A helical minibinder for a Pseudomonas RHS repeat protein

The binder covers a long surface of β-strands and connecting loops on an RHS repeat domain-containing protein from Pseudomonas. Aromatic, aliphatic and charged side chains mingle on this face, and the 70-residue binder lays two helices along it. All structures and binding effects here come from models, not experiments.

Target sequence: MWGSWSAYDVAGQLTRYIDPAQKTLQFRYDPSGRLVERTDAMGYSVKFRYDAYGRLLQLTNENDESYRFGWDELDRLVAQKDLDGSGRLYAYNMLDEVVRLTHVPSPDEQPPLSDNAPPTRTAAIRHDFERDAIGRLVSKRTEDGTL

Starting binder: MSRRDRAIERLQQAIDQAPIKLERANRLVDEAEREGNPDYDELAALMAQKLWSDFQDALQEAMREIREAQ

A model of the two together, with the target as the first chain:
């Protein structure tokens, strides 16, 4: 009769687990005790990176492809970079409602925008959302980043 | 299945579902933008707050349950 089996590090954190079907999982942690890697029974890993405040900065899938994230001081997501290199930027009002969404194209399709880079032909699509006092959407404007 | 085994299964589910949910949400936002859907603010709110808040909460809850089950 098989059961499950587990192992822990000196801090009491789960490092290895064998389920009743005999599949092995492995877990690694940073010095603050945050999970940074889960390795499955096939040896493939999902990985996590965090900032000093424990907010997720990076998720790496089993194919070694990464999403990246940016956060503001109020723990709100302000930037996301996807696997193809494209991204999204978010801006908020003081009620935590999204008032701007910017789609940033993949670098492979266009040069990136920056103060130190040459001008691009088309870079970003920006949506601005206007809201009333109770948060209802009252207008939306869409503006591409054509220069 | 033990309390510990269930807690570890929840941790695994949270980890496995994170990239899947993200990819699905990204596709919904892309489709809404392509089709001119006026509901971009709802999709942006999903991407900005609920998806990652829910992931972080599920991860922390599962890790806490694992500690309590040992």
């Amino acid at each position: 009769m098989w059961g499950s089996w587990s192992a822990y590090d000196v801090a009491g954190q789960l490092t290895r687990y064998i389920d009743p079907a005999q599949k092995t999982l492995q877990f690694r942690y940073d010095p603050s005790g945050r999970l940074v890697e889960r390795t499955d029974a096939m040896g493939y890993s999902v990985k996590f990176r965090y900032d000093a405040y424990g907010r997720l900065l990076q998720l790496t899938n089993e194919n070694d492809e990464s999403y990246r994230f940016g956060w503001d001081e109020l723990d709100r997501l302000v930037a996301q970079k996807d696997l193809d290199g494209s991204g999204r930027l978010y801006a908020y009002n003081m009620l935590d409602e999204v008032v701007r969404l910017t789609h940033v194209p993949s670098p492979d399709e266009q040069p990136p925008l920056s103060d130190n880079a040459p001008p691009t032909r088309t870079a970003a699509i920006r949506h601005d959302f206007e809201r009333d006092a109770i948060g209802r959407l009252v207008s939306k404007r869409t503006e591409d980043g054509t220069l | 299945m033990s309390r510990r085994d269930r807690a570890i299964e929840r941790l695994q589910q949270a980890i496995d579902q994170a990239p899947i949910k993200l990819e699905r949400a990204n596709r919904l936002v892309d489709e809404a933008e392509r089709e001119g859907n006026p509901d971009y603010d709802e999709l942006a709110a999903l991407m900005a707050q609920k998806l990652w808040s829910d992931f972080q909460d599920a991860l922390q809850e599962a890790m806490r349950e694992i500690r309590e089950a040992q």

Each variant is made from, and compared with, the template, meaning the best design so far. Substitutions always refer to the binder.

What happens to binding with p.Asp39Val/p.Gln49Lys? Little, the prediction says. Loop position 39 has no steady contact either way. On the second helix, Gln49 hydrogen-bonds to the backbone of target Asp96, whereas lysine only grazes that region. New contacts elsewhere may compensate. The template stays.

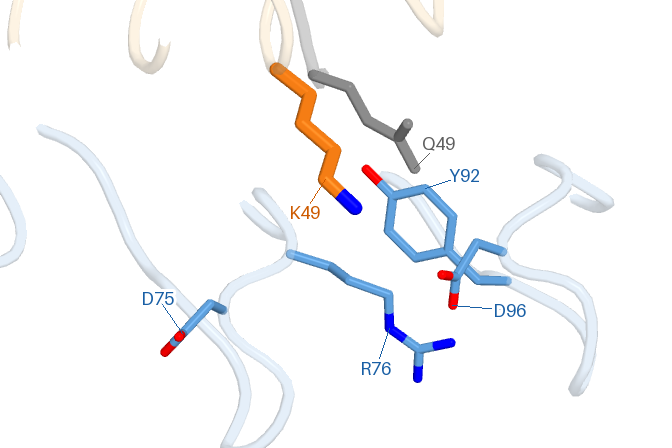
Close-up of p.Gln49Lys near target Asp75, Arg76 and Asp96, with the old side chain gray, the new one orange and target residues blue. Only one of the repeated predictions is pictured each time, with dashes for its possible hydrogen bonds; the text goes by what most predictions agree on, which may be fewer bonds.

Would p.Ala45Val/p.Gln49Lys make the binder better? Probably not; predicted binding looks unchanged. Valine, on the second helix, rests against target Tyr90 and Val98, where alanine hardly reaches. Lys49 trades the backbone hydrogen bond for contact with target Tyr92. The extra packing brings no net benefit.

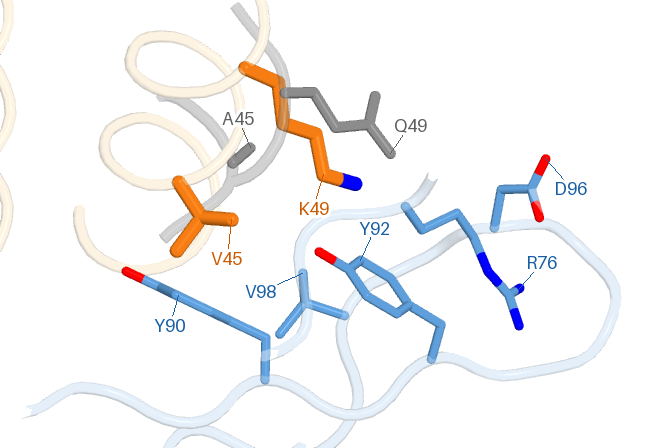
p.Ala45Val and p.Gln49Lys beside target Tyr90, Tyr92, Asp96 and Val98.

How does p.Arg4His/p.Asp41Glu stack up against the template? Roughly level in the model. Early in the first helix, histidine replaces arginine's hydrogen bonds to target Ser4 and Ser6 with one to Tyr8. The longer acid at 41 switches its salt bridge from target Arg131 to Lys140. Both look like even exchanges.

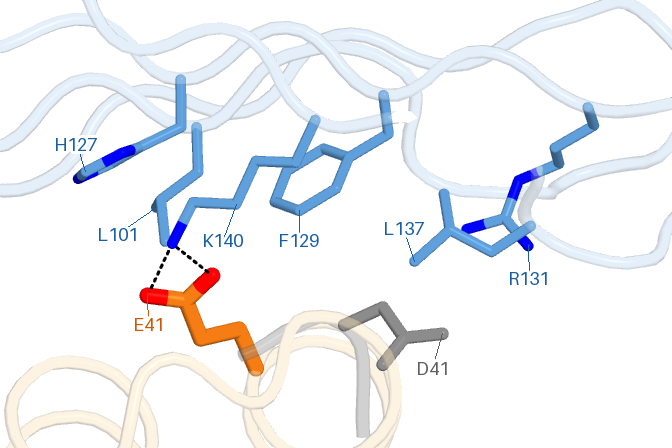
p.Asp41Glu among target Phe129, Arg131 and Lys140.

What does p.Asp30Glu/p.Gln70Arg do to binding? The computed result is about the same. Glu30 gives up aspartate's salt bridge with target Arg88, while the binder's terminal residue leans on target Tyr8 as before. That bridge appears dispensable here.

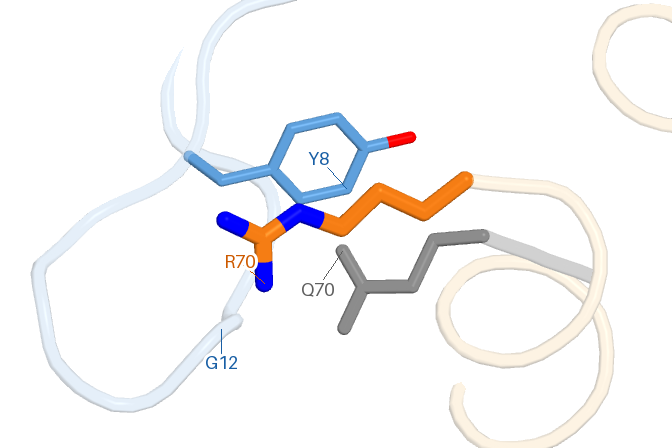
p.Gln70Arg near target Tyr8 and Gly12.

Would p.Ile8Leu/p.Gln70Leu improve things? Probably not; predicted binding is weaker. Ile8 sits against target Leu14 and Tyr17, while leucine, branched differently, meets Tyr17 and Phe27. Leu70 keeps target Tyr8 and adds Gly12. Binder Arg4 and Asp5 lose contacts, suggesting that this end seats less well. The template stays.

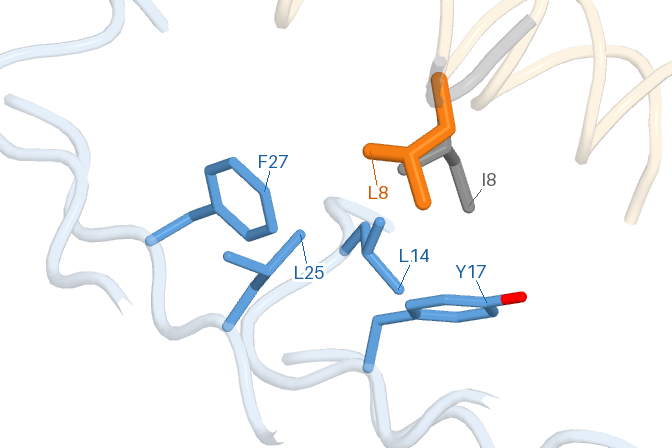
p.Ile8Leu among target Leu14, Tyr17 and Phe27.

How does p.Met47His/p.Ala48Met compare? About even, by prediction. Midway along the second helix, Met47 only brushes the target and histidine finds no steady partner. Ala48 fits against target Tyr90 and Tyr92, while methionine makes only glancing contacts. Gains elsewhere may offset this.

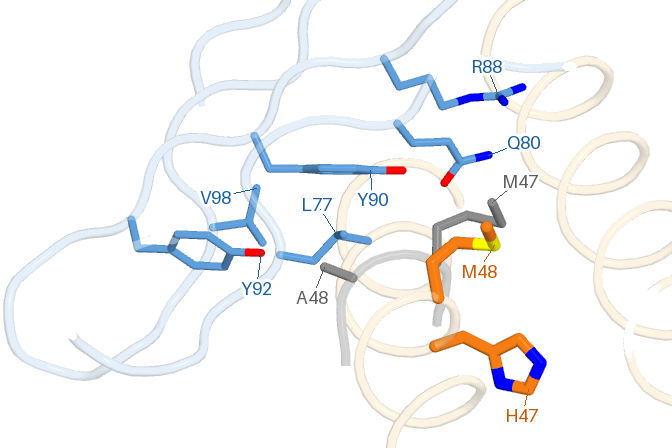
p.Met47His and p.Ala48Met near target Leu77, Gln80 and Tyr90.

What happens with p.Asn26Phe/p.Ile66Met? Modelled binding weakens. Asn26, on the first helix, hydrogen-bonds to target Gln80, Asp82 and Arg88. Phenylalanine's ring cannot replace those bonds and simply lies against Gln80. Met66 keeps target Leu14 and adds Tyr8, so the lost polar network is the likelier cause.

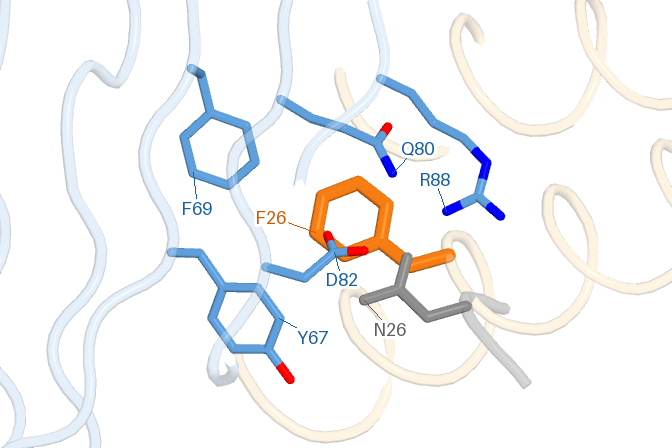
p.Asn26Phe facing target Gln80, Asp82 and Arg88.

Would p.Leu11Glu/p.Gln12Leu help? Probably not; the prediction is worse. On the first helix, Leu11 lies against target Phe27, but glutamate scarcely engages this nonpolar patch. Leu12 keeps target Leu25 and reaches Phe27, yet loses glutamine's hydrogen bond to Arg38. Either loss could matter.

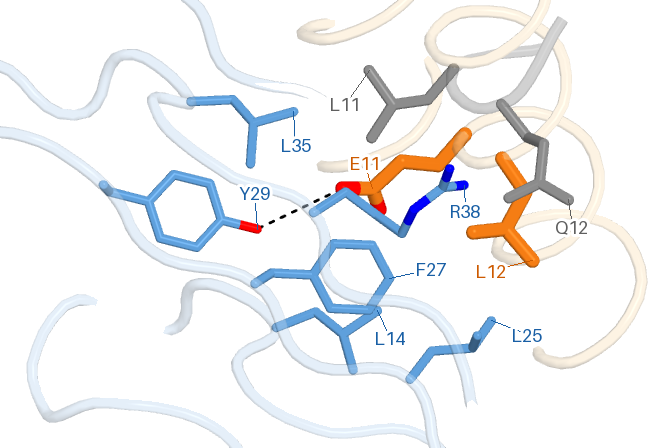
p.Leu11Glu and p.Gln12Leu near target Leu25, Phe27 and Arg38.

Where does p.Val29Leu/p.Pro38Gly stand against the template? Far ahead in predicted binding. Leucine, like valine, rests on target Arg88, and generally suits a helix better. In the connecting loop, Pro38 just skims target Leu137, whereas flexible glycine makes a backbone hydrogen bond to Lys140. Binder Glu33 also gains target His103 and Ile125. The credit cannot be divided, and both substitutions enter the template.

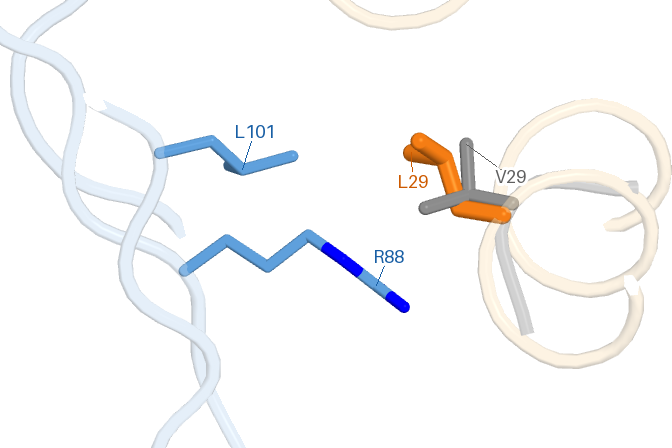
p.Val29Leu beside target Arg88 and Leu101.

What happens if we go with p.Leu29Val/p.Leu59Ile? Computed binding drops. Val29 still meets target Arg88, and Ile59, on the second helix, touches target Leu35 more firmly than leucine does. However, binder Gly38 and Glu33 lose their new hydrogen bonds. This hints that Leu29 helps position them, although Ile59 may share the blame. Both leucines stay.

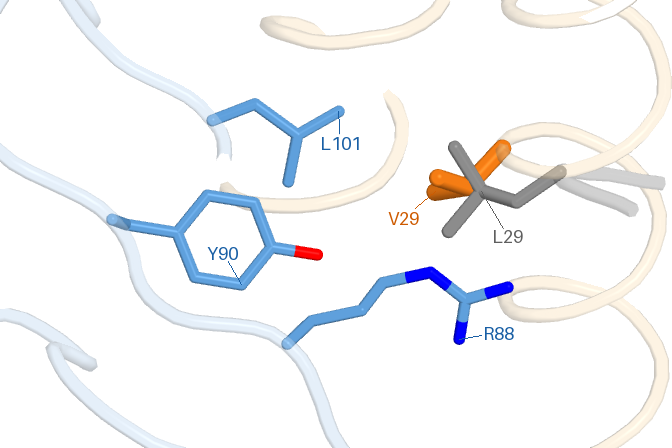
p.Leu29Val near target Arg88, Tyr90 and Leu101.

Would p.Ala18Arg/p.Met47Phe make a better binder? Probably not; it is predicted to be far worse. Ala18 hardly reaches target Leu59, while arginine contacts Val46 and Leu59 and forms a salt bridge with Glu62. Met47, which in this template lies on target Gln80 and Tyr90, gives way to a phenylalanine with no steady contact. The binder shifts, and its Ile15 and Pro19 lose packing, apparently outweighing the new bridge.

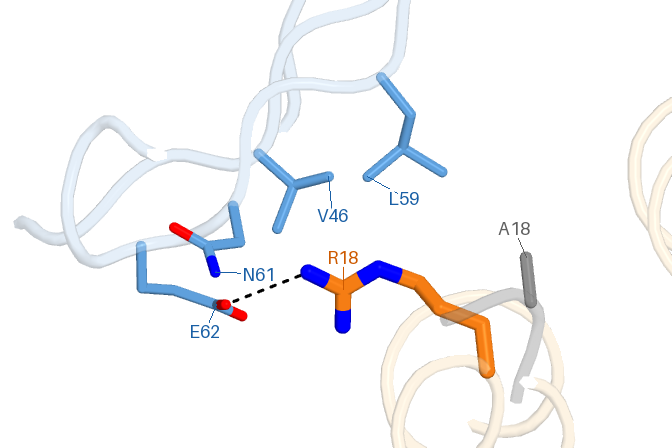
p.Ala18Arg beside target Val46, Leu59 and Glu62.

How does p.Met47Gln/p.Ala48Ile measure up? Far behind in the model. Gln47 loses methionine's packing, and Ile48 meets target Leu77 instead of Tyr92. Binder Ile15, Gly38 and Tyr40 also lose contacts. The earlier substitutions at 47 and 48 cost little, so sensitivity may depend on the template or the side chains involved.

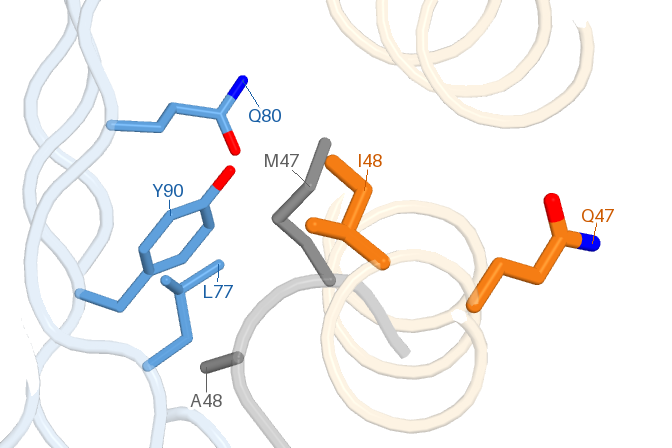
p.Met47Gln and p.Ala48Ile near target Leu77, Gln80 and Tyr90, with the old binder laid onto the new pose.

What comes of p.Leu11Glu/p.Leu22Asn? Predicted binding is much worse. These first-helix leucines cover target aromatics: Phe27 for Leu11, and Tyr67 and Phe69 for Leu22. The variant cannot be placed reliably, so its contacts are unknown. Losing two hydrophobic anchors is a plausible explanation.

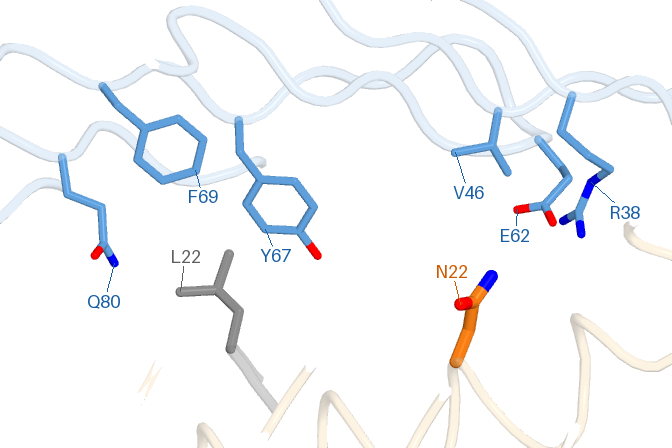
p.Leu22Asn near target Tyr67 and Phe69, with the variant laid onto the earlier design's pose.

Would p.Leu22Val/p.Phe55Trp be an improvement? Probably not; it looks far worse in the model. The shorter Val22 keeps target Tyr67 but loses Phe69. On the second helix, tryptophan retains phenylalanine's contact with target Phe48 and adds Leu56. Binder Gly38 loses its hydrogen bond, so the altered sizes may disturb the wider fit.

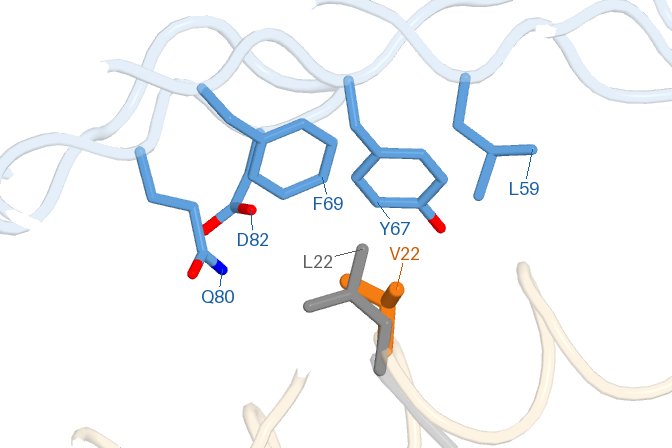
p.Leu22Val beside target Tyr67 and Phe69.

How does p.Ala18Leu/p.Pro19Leu fare against the template? Ahead, by prediction. Leu18 settles onto target Leu59, which alanine only brushes. Leu19 keeps proline's contact with Leu59 and exchanges target Tyr67 for Val46 and Asn61. Fuller coverage of this largely nonpolar patch, and removing a mid-helix proline, may outweigh binder Glu23's lost hydrogen bond to Tyr67. Both leucines join the template.

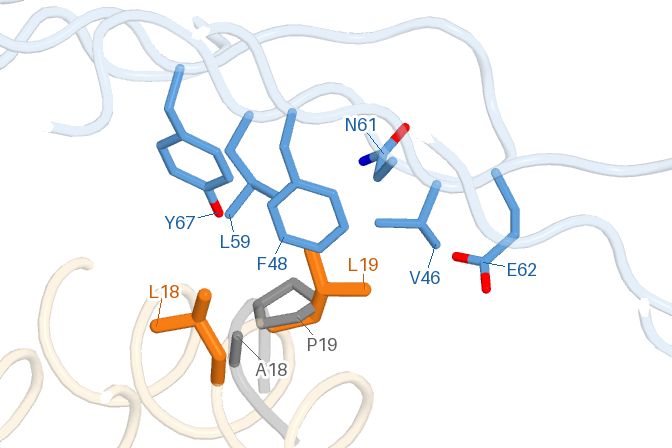
p.Ala18Leu and p.Pro19Leu over target Val46, Leu59 and Asn61.

What happens to binding with p.Leu29Lys/p.Ala48Phe? It is predicted to weaken. Lys29 gains a salt bridge with target Asp82, but brings positive charge beside Arg88, where leucine is neutral. Phe48 leaves alanine's partner, target Tyr90, for Phe69, Trp71 and Leu77. The binder shifts and loses hydrogen bonds from Asn26 and Gly38, perhaps through repulsion or bulk. The template stays.

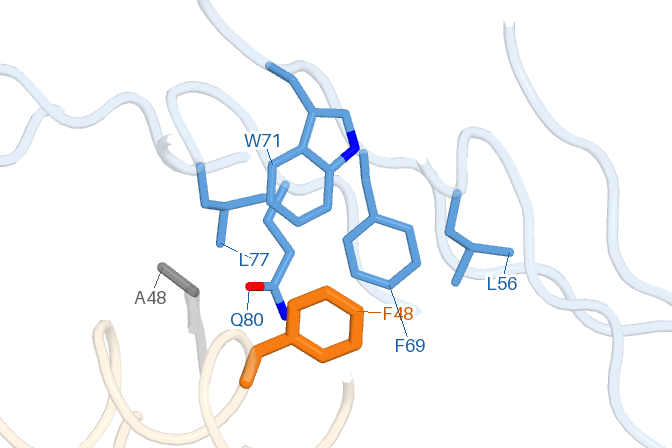
p.Ala48Phe near target Phe69, Trp71 and Leu77, with the old binder laid onto the new pose.

The best design overall carries p.Ala18Leu/p.Pro19Leu/p.Val29Leu/p.Pro38Gly. Its predicted binding is far better than the start's, and its interface is modelled with confidence.

Final binder: MSRRDRAIERLQQAIDQLLIKLERANRLLDEAEREGNGDYDELAALMAQKLWSDFQDALQEAMREIREAQ

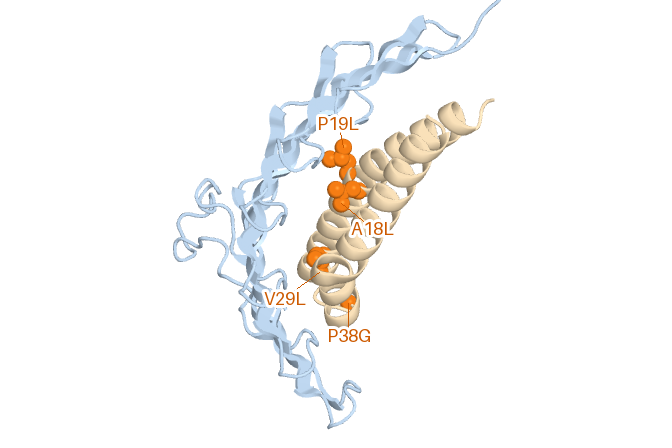
The final complex, with the target pale blue, the binder pale orange and side chains that differ from the start as orange spheres.

What does this target want from a binder? Because substitutions come in pairs, single-position preferences are inferences. The predictions favor an aliphatic stripe on the first helix: binder Ile8, Leu11, Ile15, Leu18, Leu19 and Leu22, running from target Leu14 and Phe27 across Val46 and Leu59 to Tyr67. On the second helix, they favor keeping Met47 and a small Ala48 by target Tyr90. Binder Tyr40 and Trp52, never varied, add aromatic packing on target Phe129 and Trp71 respectively.

At polar sites, the predictions favor hydrogen bonds from binder Gln12 to target Arg38, Asn26 to Gln80 and Asp82, and Glu33 to His103 and His127. They also favor binder Leu29 against target Arg88, together with a loop Gly38 whose backbone reaches Lys140. They disfavor charged or polar residues in the stripe, a shorter side chain at 22, aromatic bulk at 26, 47 or 48, and new salt bridges that come with a displaced binder.